The site considered here, on bacterial ureidoglycolate hydrolase, poses a problem of mixed chemistry. Aromatic and aliphatic side chains lie among carboxylates, histidines and the backbone of several loops, so a binder must cover greasy surface while leaving polar groups with partners. The binder is a nanobody of 112 residues, and both chains are numbered sequentially, without an antibody numbering scheme. Every structure and every change in binding described here is computed, not measured.

Target sequence: MADSKYGKYIISNPMVADPDSSQGEGIKGVTFPNEIFMNASLVKGCPMLVDIGWHFTIPDPDPVELTHFHDFDTVLCFVGSDPKNPSNLGAELEMQLGDEKHMLTRTCAIFIPKGLDHCPLIHRSVDRPYLQIGFAIYDKDQTQ

Starting nanobody: EVQLVESGGGLVQAGGSLRLSCVASGITVSRRRMAWYRQPPGNERDWVATIYFRAIAYADSVKGRFTVSRDNAKNTLYLQMNSLEPEDTATYYCWDIFNFIWGQGTLVTVSS

Predicted structure:
């Protein structure tokens, strides 16, 4: 711990309490708030935000995320966990992008430009756990 | 421009209560993953609680004593702190997790 030159770049602990200990107060069926979270506040020099969470079952409540937008770009990844068929998400998700509804059933990534309304994300089924990964890419002007 | 302004800190005896406020501009708190953090003197910042839409999570050290809420009409996040202990002494910050800037925070001192 103490003498590592580069250990400060590694985050391996959840930002939040043990998922089991927070189940009664948070969202059942997912890791909440995060399995892994990283940004510049936690790792000095990190130029972006990374947000990783498991989805084990349909969340309770669902949807967790209501329609909203950001003033920065994001990329959301939905990654299946079947080692024999990694392209299969193992879930059916309905994602709203603007006024369009998109059904997600495969491992995929979505670019969400700033200003675009997105969500709710509705879980129609979750047959295998899947990993949700979010990236946020900030405009430098957003720090002023 | 995003601004988060914390207030409501002060000196309180152990067992007492305080309510902290965070007034936001440049973002809408009801649409953001908002958190409270605290930085005890001489230590790193510790996560306290997160609120996102209808979901709330608390650090084990504050469960049952602290409550997060928000007033969407005032674009304000609150932290109600009850049964305060000397170990709760810290500068408290509210934070939009997508924002890279911390404010000055509000100092809470709990005397024994």
């Amino acid at each position: 711990m103490a003498d590592s030159k580069y250990g400060k770049y590694i985050i391996s602990n959840p930002m939040v309490a043990d998922p089991d200990s927070s189940q009664g107060e948070g969202i059942k069926g997912v890791t909440f708030p995060n399995e892994i979270f990283m940004n510049a506040s936690l790792v000095k020099g990190c130029p972006m935000l990374v947000d990783i969470g498991w989805h084990f079952t349909i969340p309770d409540p669902d949807p967790v995320e209501l329609t909203h937008f950001h003033d920065f770009d994001t990329v959301l990844c939905f990654v299946g966990s079947d080692p024999k068929n990694p392209s299969n998400l193992g879930a059916e998700l309905e994602m709203q992008l603007g006024d369009e509804k998109h059904m997600l059933t495969r491992t995929c990534a979505i670019f969400i430009p700033k200003g675009l309304d997105h969500c709710p994300l509705i879980h129609r089924s979750v047959d295998r756990p899947y990993l949700q990964i979010g990236f946020a890419i900030y405009d430098k002007d957003q720090t002023q | 421009e995003v601004q988060l302004v914390e207030s409501g800190g002060g000196l309180v005896q152990a067992g007492g209560s305080l309510r902290l406020s965070c007034v936001a501009s440049g973002i809408t708190v009801s649409r953001r993953r908002m958190a409270w953090y605290r930085q005890p003197p001489g230590n790193e910042r510790d996560w306290v609680a997160t609120i996102y839409f209808r979901a709330i999570a608390y650090a084990d050290s504050v469960k049952g004593r602290f409550t997060v809420s928000r007033d969407n009409a005032k674009n304000t996040l609150y932290l109600q702190m009850n049964s305060l202990e000397p170990e709760d002494t810290a500068t408290y910050y509210c934070w939009d997790i997508f924002n890279f800037i911390w404010g000055q925070g509000t100092l809470v001192t709990v005397s024994s």

Each candidate is made from, and compared with, the parent sequence, meaning the best design so far.

In the binder's CDR2, Phe53 rests against target Glu65, Leu66 and His68, Ile56 grazes target Glu25, Gly26 and Phe32, and Ala57 meets target Phe32 and Pro33. Is binding worse or better with p.Phe53Trp, p.Ile56Asn and p.Ala57Val?

It is predicted to be worse, so the parent sequence stays. No reliable pose emerges to explain why. Extra bulk at 53 or 57 may crowd the target's loops, but the substitutions cannot be judged separately.

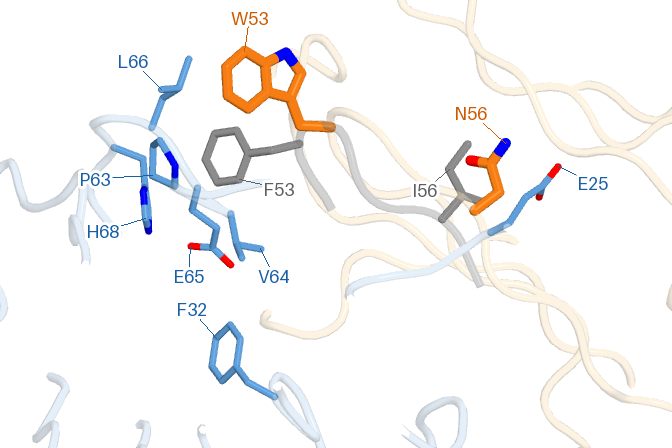
The substitutions p.Phe53Trp and p.Ile56Asn appear near target Phe32, Glu65 and His68, with old side chains gray, new ones orange and target residues blue. Dashes in these pictures mark polar contacts in a single prediction; the text counts only contacts that most of the models share.

Ile97, in CDR3, leans on target Phe37 and makes a backbone hydrogen bond to target Asn39. Which direction does affinity move with p.Ile97Ala?

Upward, by prediction, and Ala97 enters the parent sequence. Alanine keeps both interactions. Binder Arg33 now reaches target Phe37, binder Tyr37 meets target Leu42, and binder Trp95 trades packing against target Ser41 for a hydrogen bond. The smaller side chain probably lets its neighbours settle closer, while the backbone bond needs no bulk.

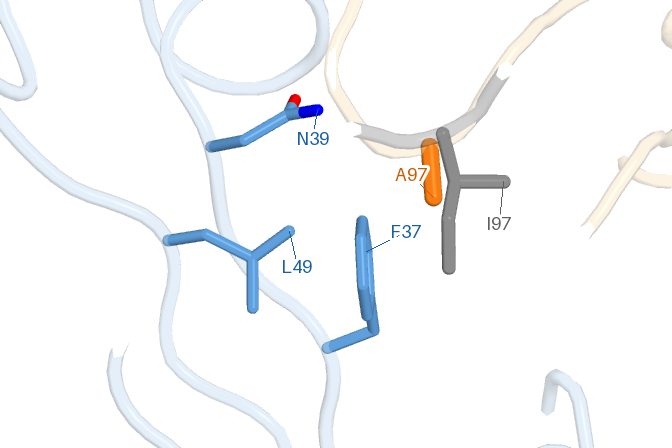
Here p.Ile97Ala is drawn beside target Phe37, Asn39 and Leu49.

In CDR1, Arg32 brushes target Asp71, while Arg33 forms a salt bridge with target Asp51, bonds to the backbone of target Pro33 and lies against target Phe37. Binder Ala97 contacts target Phe37 and Asn39. True or false: p.Arg32Ser, p.Arg33Phe and p.Ala97Ile together would cost some binding.

True, predicted binding is lost, and the candidate is dropped. Its pose is uncertain. Phenylalanine cannot pair with a carboxylate, which may matter, but the return of the less favorable Ile97 could also account for the loss.

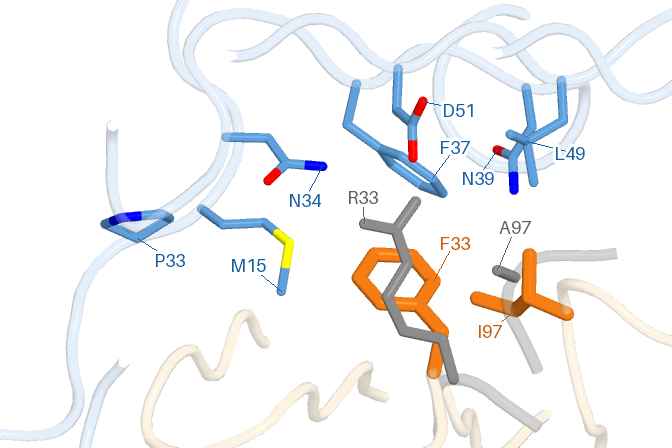
Target Pro33, Phe37, Asn39 and Asp51 are shown with p.Arg33Phe and p.Ala97Ile.

Binder Arg33 thus still engages target Pro33, Phe37 and Asp51, and binder Ala97 still meets target Phe37 and Asn39. Do p.Arg33Ile and p.Ala97Ile strengthen the binder's hold?

No, computed binding gets far weaker, and neither is kept. There is no dependable pose to inspect. Isoleucine at 33 would leave target Asp51 without its positive partner, a plausible penalty, though again entangled with the reversal at 97.

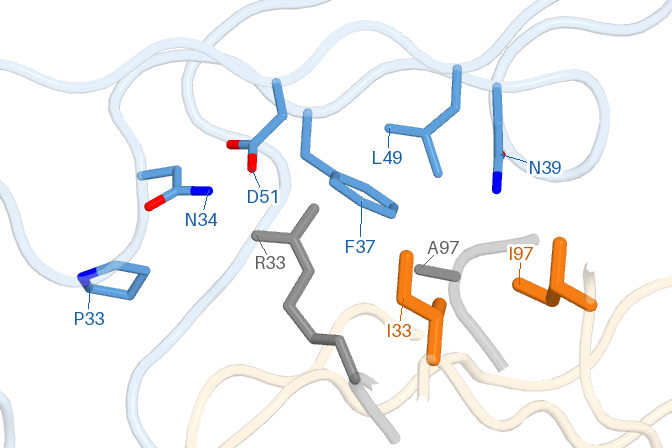
This view places p.Arg33Ile and p.Ala97Ile among target Pro33, Phe37, Asn39 and Asp51.

In CDR2, Ala55 nestles against target Ile27 and Phe32, while Tyr58 has no lasting contact. Phe100, in CDR3, touches target Ala40, Tyr138, Gln142 and Thr143. Is binding worse or better with p.Ala55Val, p.Tyr58Phe and p.Phe100Trp?

Far worse in the prediction, so the parent sequence stands. The candidate cannot be placed with confidence. Both contacting side chains grow, which suggests crowding without showing which is responsible.

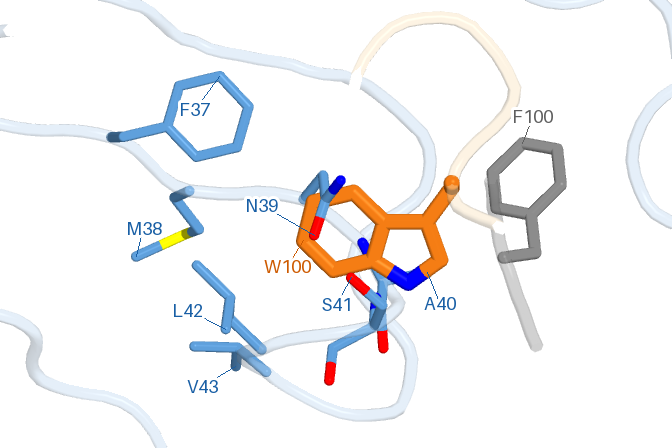
With the candidate laid onto the parent's pose, p.Phe100Trp is shown near target Asn39, Ala40 and Ser41.

Binder Ala55 offers just a methyl side chain to target Ile27 and Phe32. Which way does affinity move with p.Ala55Gly?

The modelled affinity moves downward, and alanine stays. No trustworthy pose shows the new contacts, but glycine removes a small hydrophobic group and makes a backbone more flexible. Either effect could loosen CDR2 against this nonpolar patch.

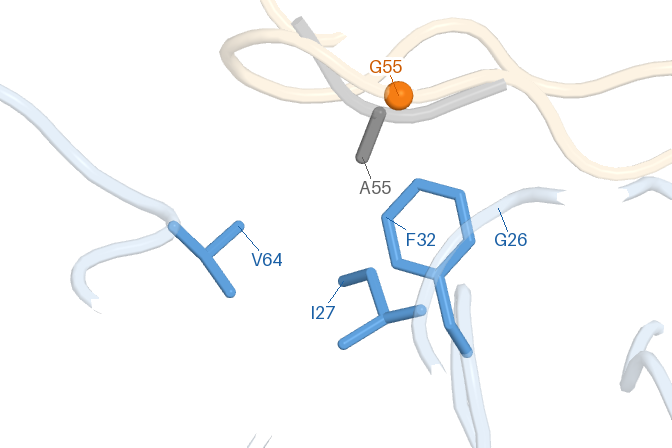
Target Ile27, Phe32 and Val64 are drawn around p.Ala55Gly, with the candidate laid onto the parent's pose.

Binder Arg31 only skims target Phe69, binder Arg33 engages target Pro33, Phe37 and Asp51, and binder Phe100 meets target Ala40, Tyr138, Gln142 and Thr143. True or false: p.Arg31Ser, p.Arg33Lys and p.Phe100Met would cost some binding.

False; the candidate is predicted to gain binding, and all three are carried forward. Ser31 settles against target His68. Lys33 gives up target Phe37 but preserves the salt bridge and the hydrogen bond, and Met100 touches target Ala40 and Tyr138. Elsewhere, binder Thr50 gains target Phe32, while binder Tyr52 loses a hydrogen bond to target Glu65 and binder Phe98 leaves target Ala136. Slimmer side chains may fit more easily while conserving the charge pair, but no single substitution can take the credit.

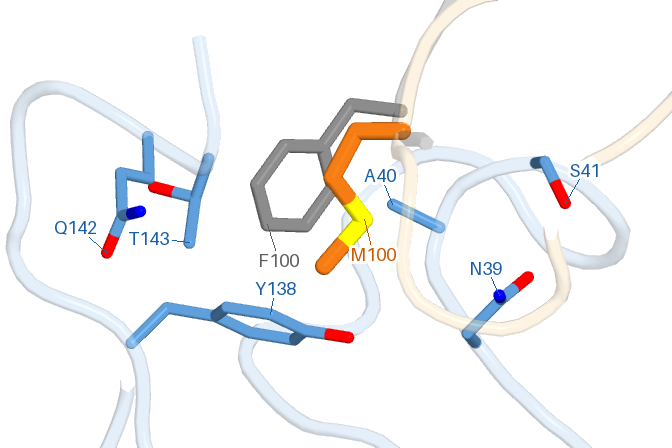
Here p.Phe100Met appears with target Ala40, Tyr138, Gln142 and Thr143.

Binder Lys33 now pairs with target Asp51 and donates a hydrogen bond to the backbone of target Pro33. Does p.Lys33Glu strengthen the hold on the target?

No, predicted binding gets much weaker, and lysine remains. The binder adopts a different pose, in which Glu33 hydrogen-bonds to target Asn39. Repulsion from Asp51 is the likely cause, since a charge pair would become two neighbouring acids. This lone substitution supports what the hydrophobic replacements only suggest, that position 33 needs a positive charge.

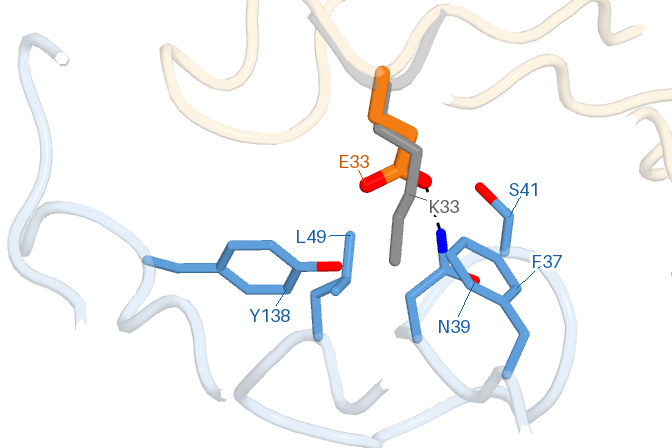
With the old binder laid onto the new pose, p.Lys33Glu is shown near target Phe37, Asn39 and Ser41.

Val29 belongs to CDR1 but makes no consistent contact with the target. Is binding worse or better with p.Val29Ile?

Neither; it is computed to be about the same, and the parent sequence keeps valine. Ile29 finds no steady partner either, so the added carbon presumably lies outside the interface.

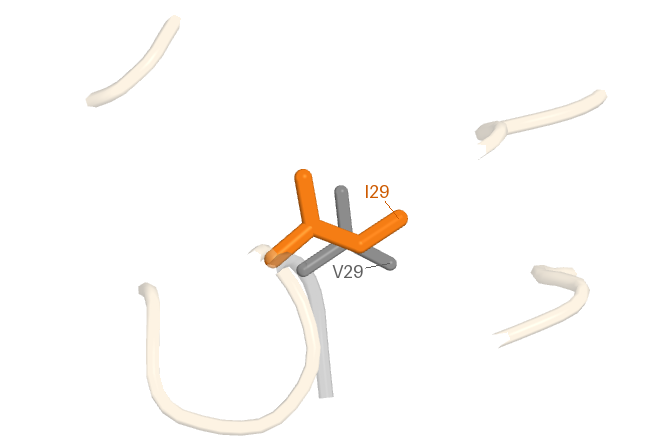
The substitution p.Val29Ile is shown with no target residue close enough to draw.

The ring of Phe53, in CDR2, lies along target Val64, Glu65, Leu66 and His68. Which direction does affinity move with p.Phe53Asp?

Downward in the model, and the substitution is discarded. Asp53 retains only a glancing contact with target Val64. Binder Thr50 also loses target Phe32, and binder Arg54 loses target Pro61. A short carboxylate probably covers this loop poorly and may be repelled by target Glu65.

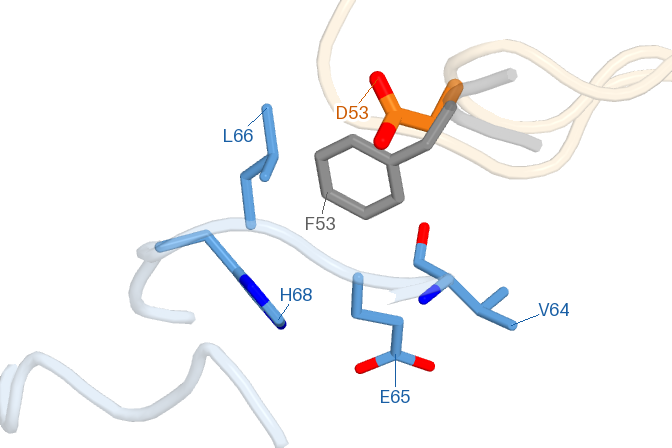
Target Val64, Glu65, Leu66 and His68 accompany p.Phe53Asp.

Next along CDR2, Arg54 rests on target Pro61 and hydrogen-bonds to the backbone of target Pro63. True or false: p.Arg54Lys would cost some binding.

False; predicted binding is roughly retained, though with no gain the parent sequence keeps arginine. Lys54 drops both contacts and merely brushes target Glu25, while binder Phe98 regains target Ala136. The arginine's contacts may be worth little here, or their loss may be offset.

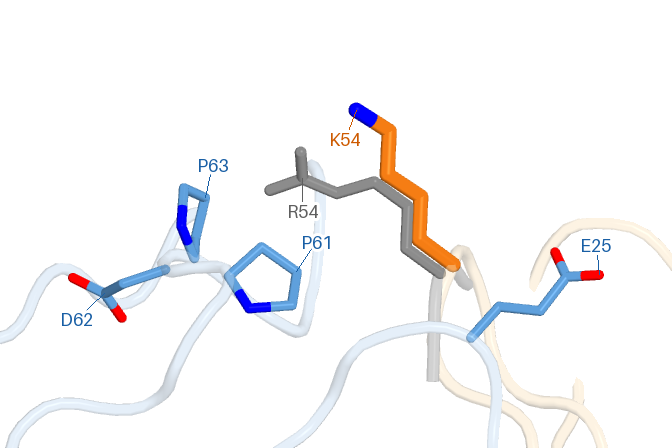
This close-up shows p.Arg54Lys with target Glu25, Pro61 and Pro63.

In CDR2, Tyr52 touches target Phe32, Val64 and Glu65, and Ala57 touches the same phenylalanine. Phe98, in CDR3, sits among target Leu49, His70 and Phe72, with a backbone hydrogen bond to target Tyr138. Do p.Tyr52Asn, p.Ala57Pro and p.Phe98Met strengthen the hold?

No, binding is expected to be far weaker, and none is adopted. The pose is too doubtful to yield contacts. Losing two aromatic rings could strip away hydrophobic packing, and proline could distort the backbone, but their shares are unknown.

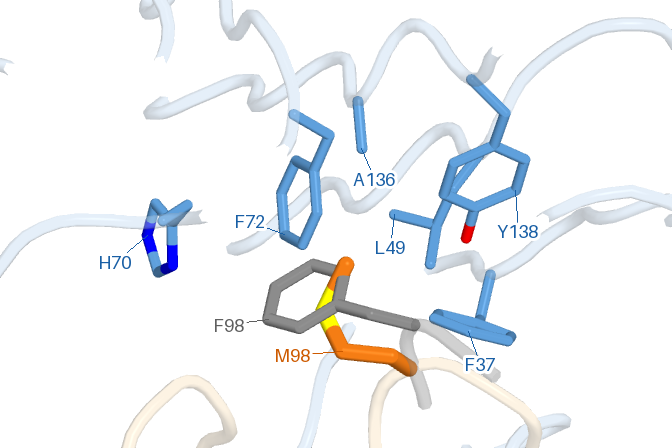
Here p.Phe98Met is drawn among target Leu49, His70, Phe72 and Tyr138.

Binder Ala55 still sits against target Ile27 and Phe32. Is binding worse or better with p.Ala55Tyr?

Worse, by prediction, so alanine is retained. Tyr55 keeps those partners, adds target Glu25, Pro61 and Val64, and bonds to the backbone of target Pro63. However, binder Arg54 gives up Pro61 and Pro63 for a salt bridge with Glu25, and binder Thr50 loses target Phe32. The ring seems to win its contacts by displacing its neighbours. Since glycine also fares worse, the position appears sized for a methyl group.

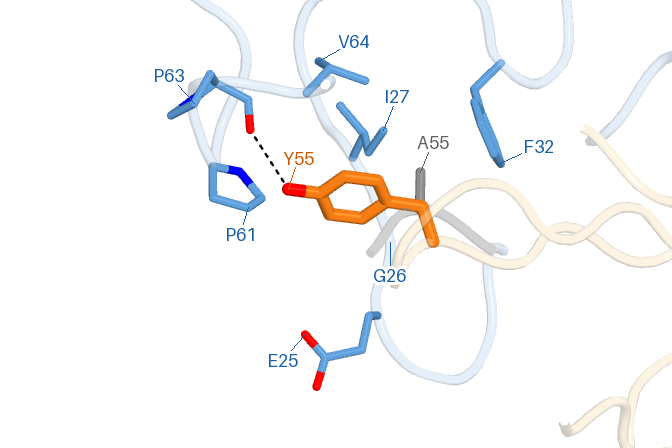
Target Glu25, Ile27, Phe32 and Pro63 are shown around p.Ala55Tyr.

In the current parent sequence, binder Arg32 forms a salt bridge with target Asp71, and binder Phe53 covers target Val64, Glu65, Leu66 and His68. Which way does affinity move with p.Arg32Ser and p.Phe53Met?

Predicted affinity moves sharply upward, and both join the parent sequence. Ser32 has no stable contact, while Met53 keeps target Glu65, Leu66 and His68. Binder Arg54 now packs against target Val64 and Leu66 and forms a backbone-to-backbone hydrogen bond with Val64. Flexible methionine may let the two loops draw together, although its effect cannot be separated from that of the serine.

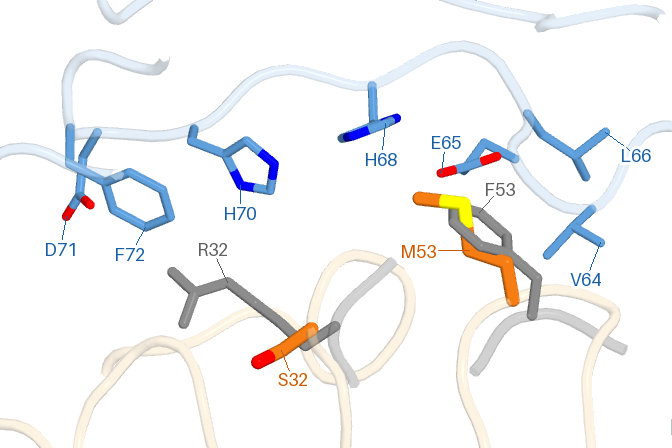
The substitutions p.Phe53Met and p.Arg32Ser appear with target Val64, Leu66, His68 and Asp71.

Binder Tyr52 lies against target Phe32, Val64 and Glu65, and binder Met53 against target Glu65, Leu66 and His68. True or false: p.Tyr52Leu and p.Met53Glu would cost some binding.

True, and the computed loss is large, so the parent sequence is unchanged. Leu52 loses target Val64, and Glu53 touches only target Glu65. The backbone bond from binder Arg54 to target Val64 disappears, as does the contact of binder Ser31 with target His68. An acid beside Glu65 is probably unfavorable, as with aspartate, but the missing ring at 52 may contribute.

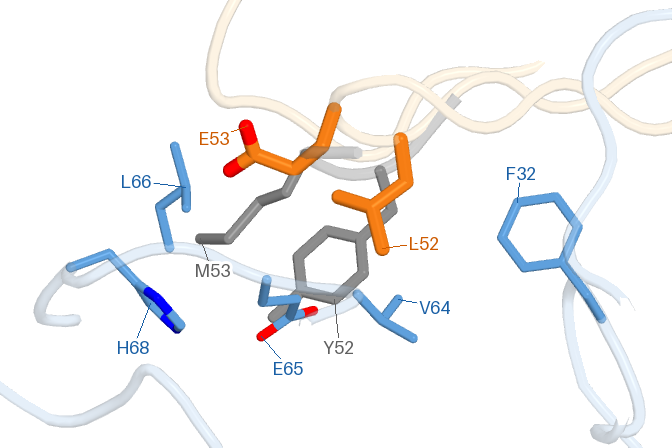
This view sets p.Tyr52Leu and p.Met53Glu beside target Phe32, Val64, Glu65 and His68.

Binder Met53 spans target Glu65, Leu66 and His68, while binder Met100 now contacts target Asn39, Tyr138, Gln142 and Thr143. Do p.Met53Tyr and p.Met100Phe strengthen the hold?

No, modelled binding gets far weaker, and both methionines stay. Tyr53 touches target Glu65 and hydrogen-bonds to His68 but loses Leu66. Phe100 gains target Ala40 while leaving Gln142 and Thr143. Binder Arg54 again loses its backbone bond to target Val64, which fits the idea that a rigid ring at 53 holds the loops apart, though either substitution could contribute to the loss.

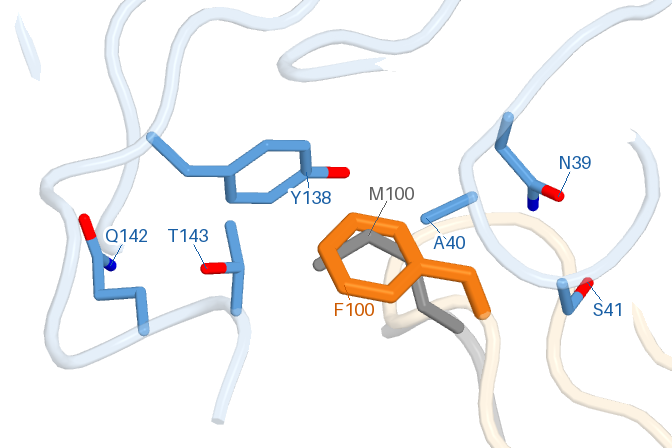
Here p.Met100Phe is shown with target Asn39, Ala40, Tyr138 and Gln142.

The best design overall carries p.Arg31Ser, p.Arg32Ser, p.Arg33Lys, p.Phe53Met, p.Ile97Ala and p.Phe100Met. It is predicted to bind far better than the starting nanobody, and its interface is modelled with confidence.

Final nanobody: EVQLVESGGGLVQAGGSLRLSCVASGITVSSSKMAWYRQPPGNERDWVATIYMRAIAYADSVKGRFTVSRDNAKNTLYLQMNSLEPEDTATYYCWDAFNMIWGQGTLVTVSS

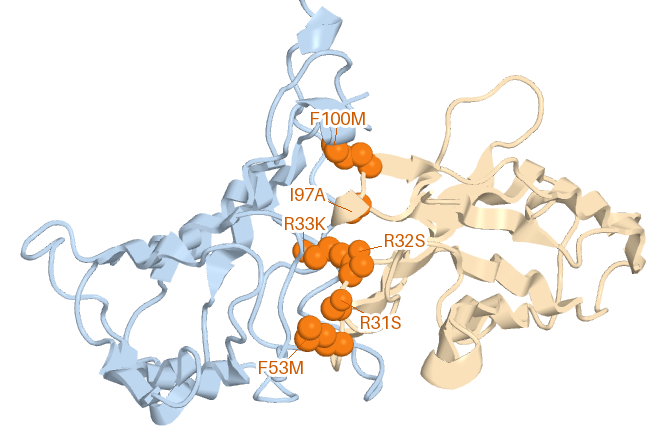
The whole final complex is shown with the target pale blue, the binder pale orange and the side chains that differ from the start as orange spheres.

Against this target, the predictions favor a positive side chain at binder position 33, paired with target Asp51, amid closely fitted nonpolar packing. They favor alanine at 55, against target Ile27 and Phe32, and at 97, against target Phe37. Methionine appears to suit 53, along target Leu66 and His68, and 100, beside target Tyr138, although these, like the serines at 31 and 32, succeed only as parts of combined changes.

The favored interface also keeps aromatic rings at binder 52, on target Phe32, at 95, on target Phe37, and at 98, among target Leu49, His70 and Phe72, though none is tested alone. Backbone hydrogen bonds from binder 54, 56, 97 and 98 tie the loops to the target. The predictions argue against an acid at 33 or 53, against glycine or tyrosine at 55 and, less directly, against a hydrophobic residue at 33 or a ring at 53. Overall, they favor side chains that let the backbones meet over bulkier ones that simply touch more of the target.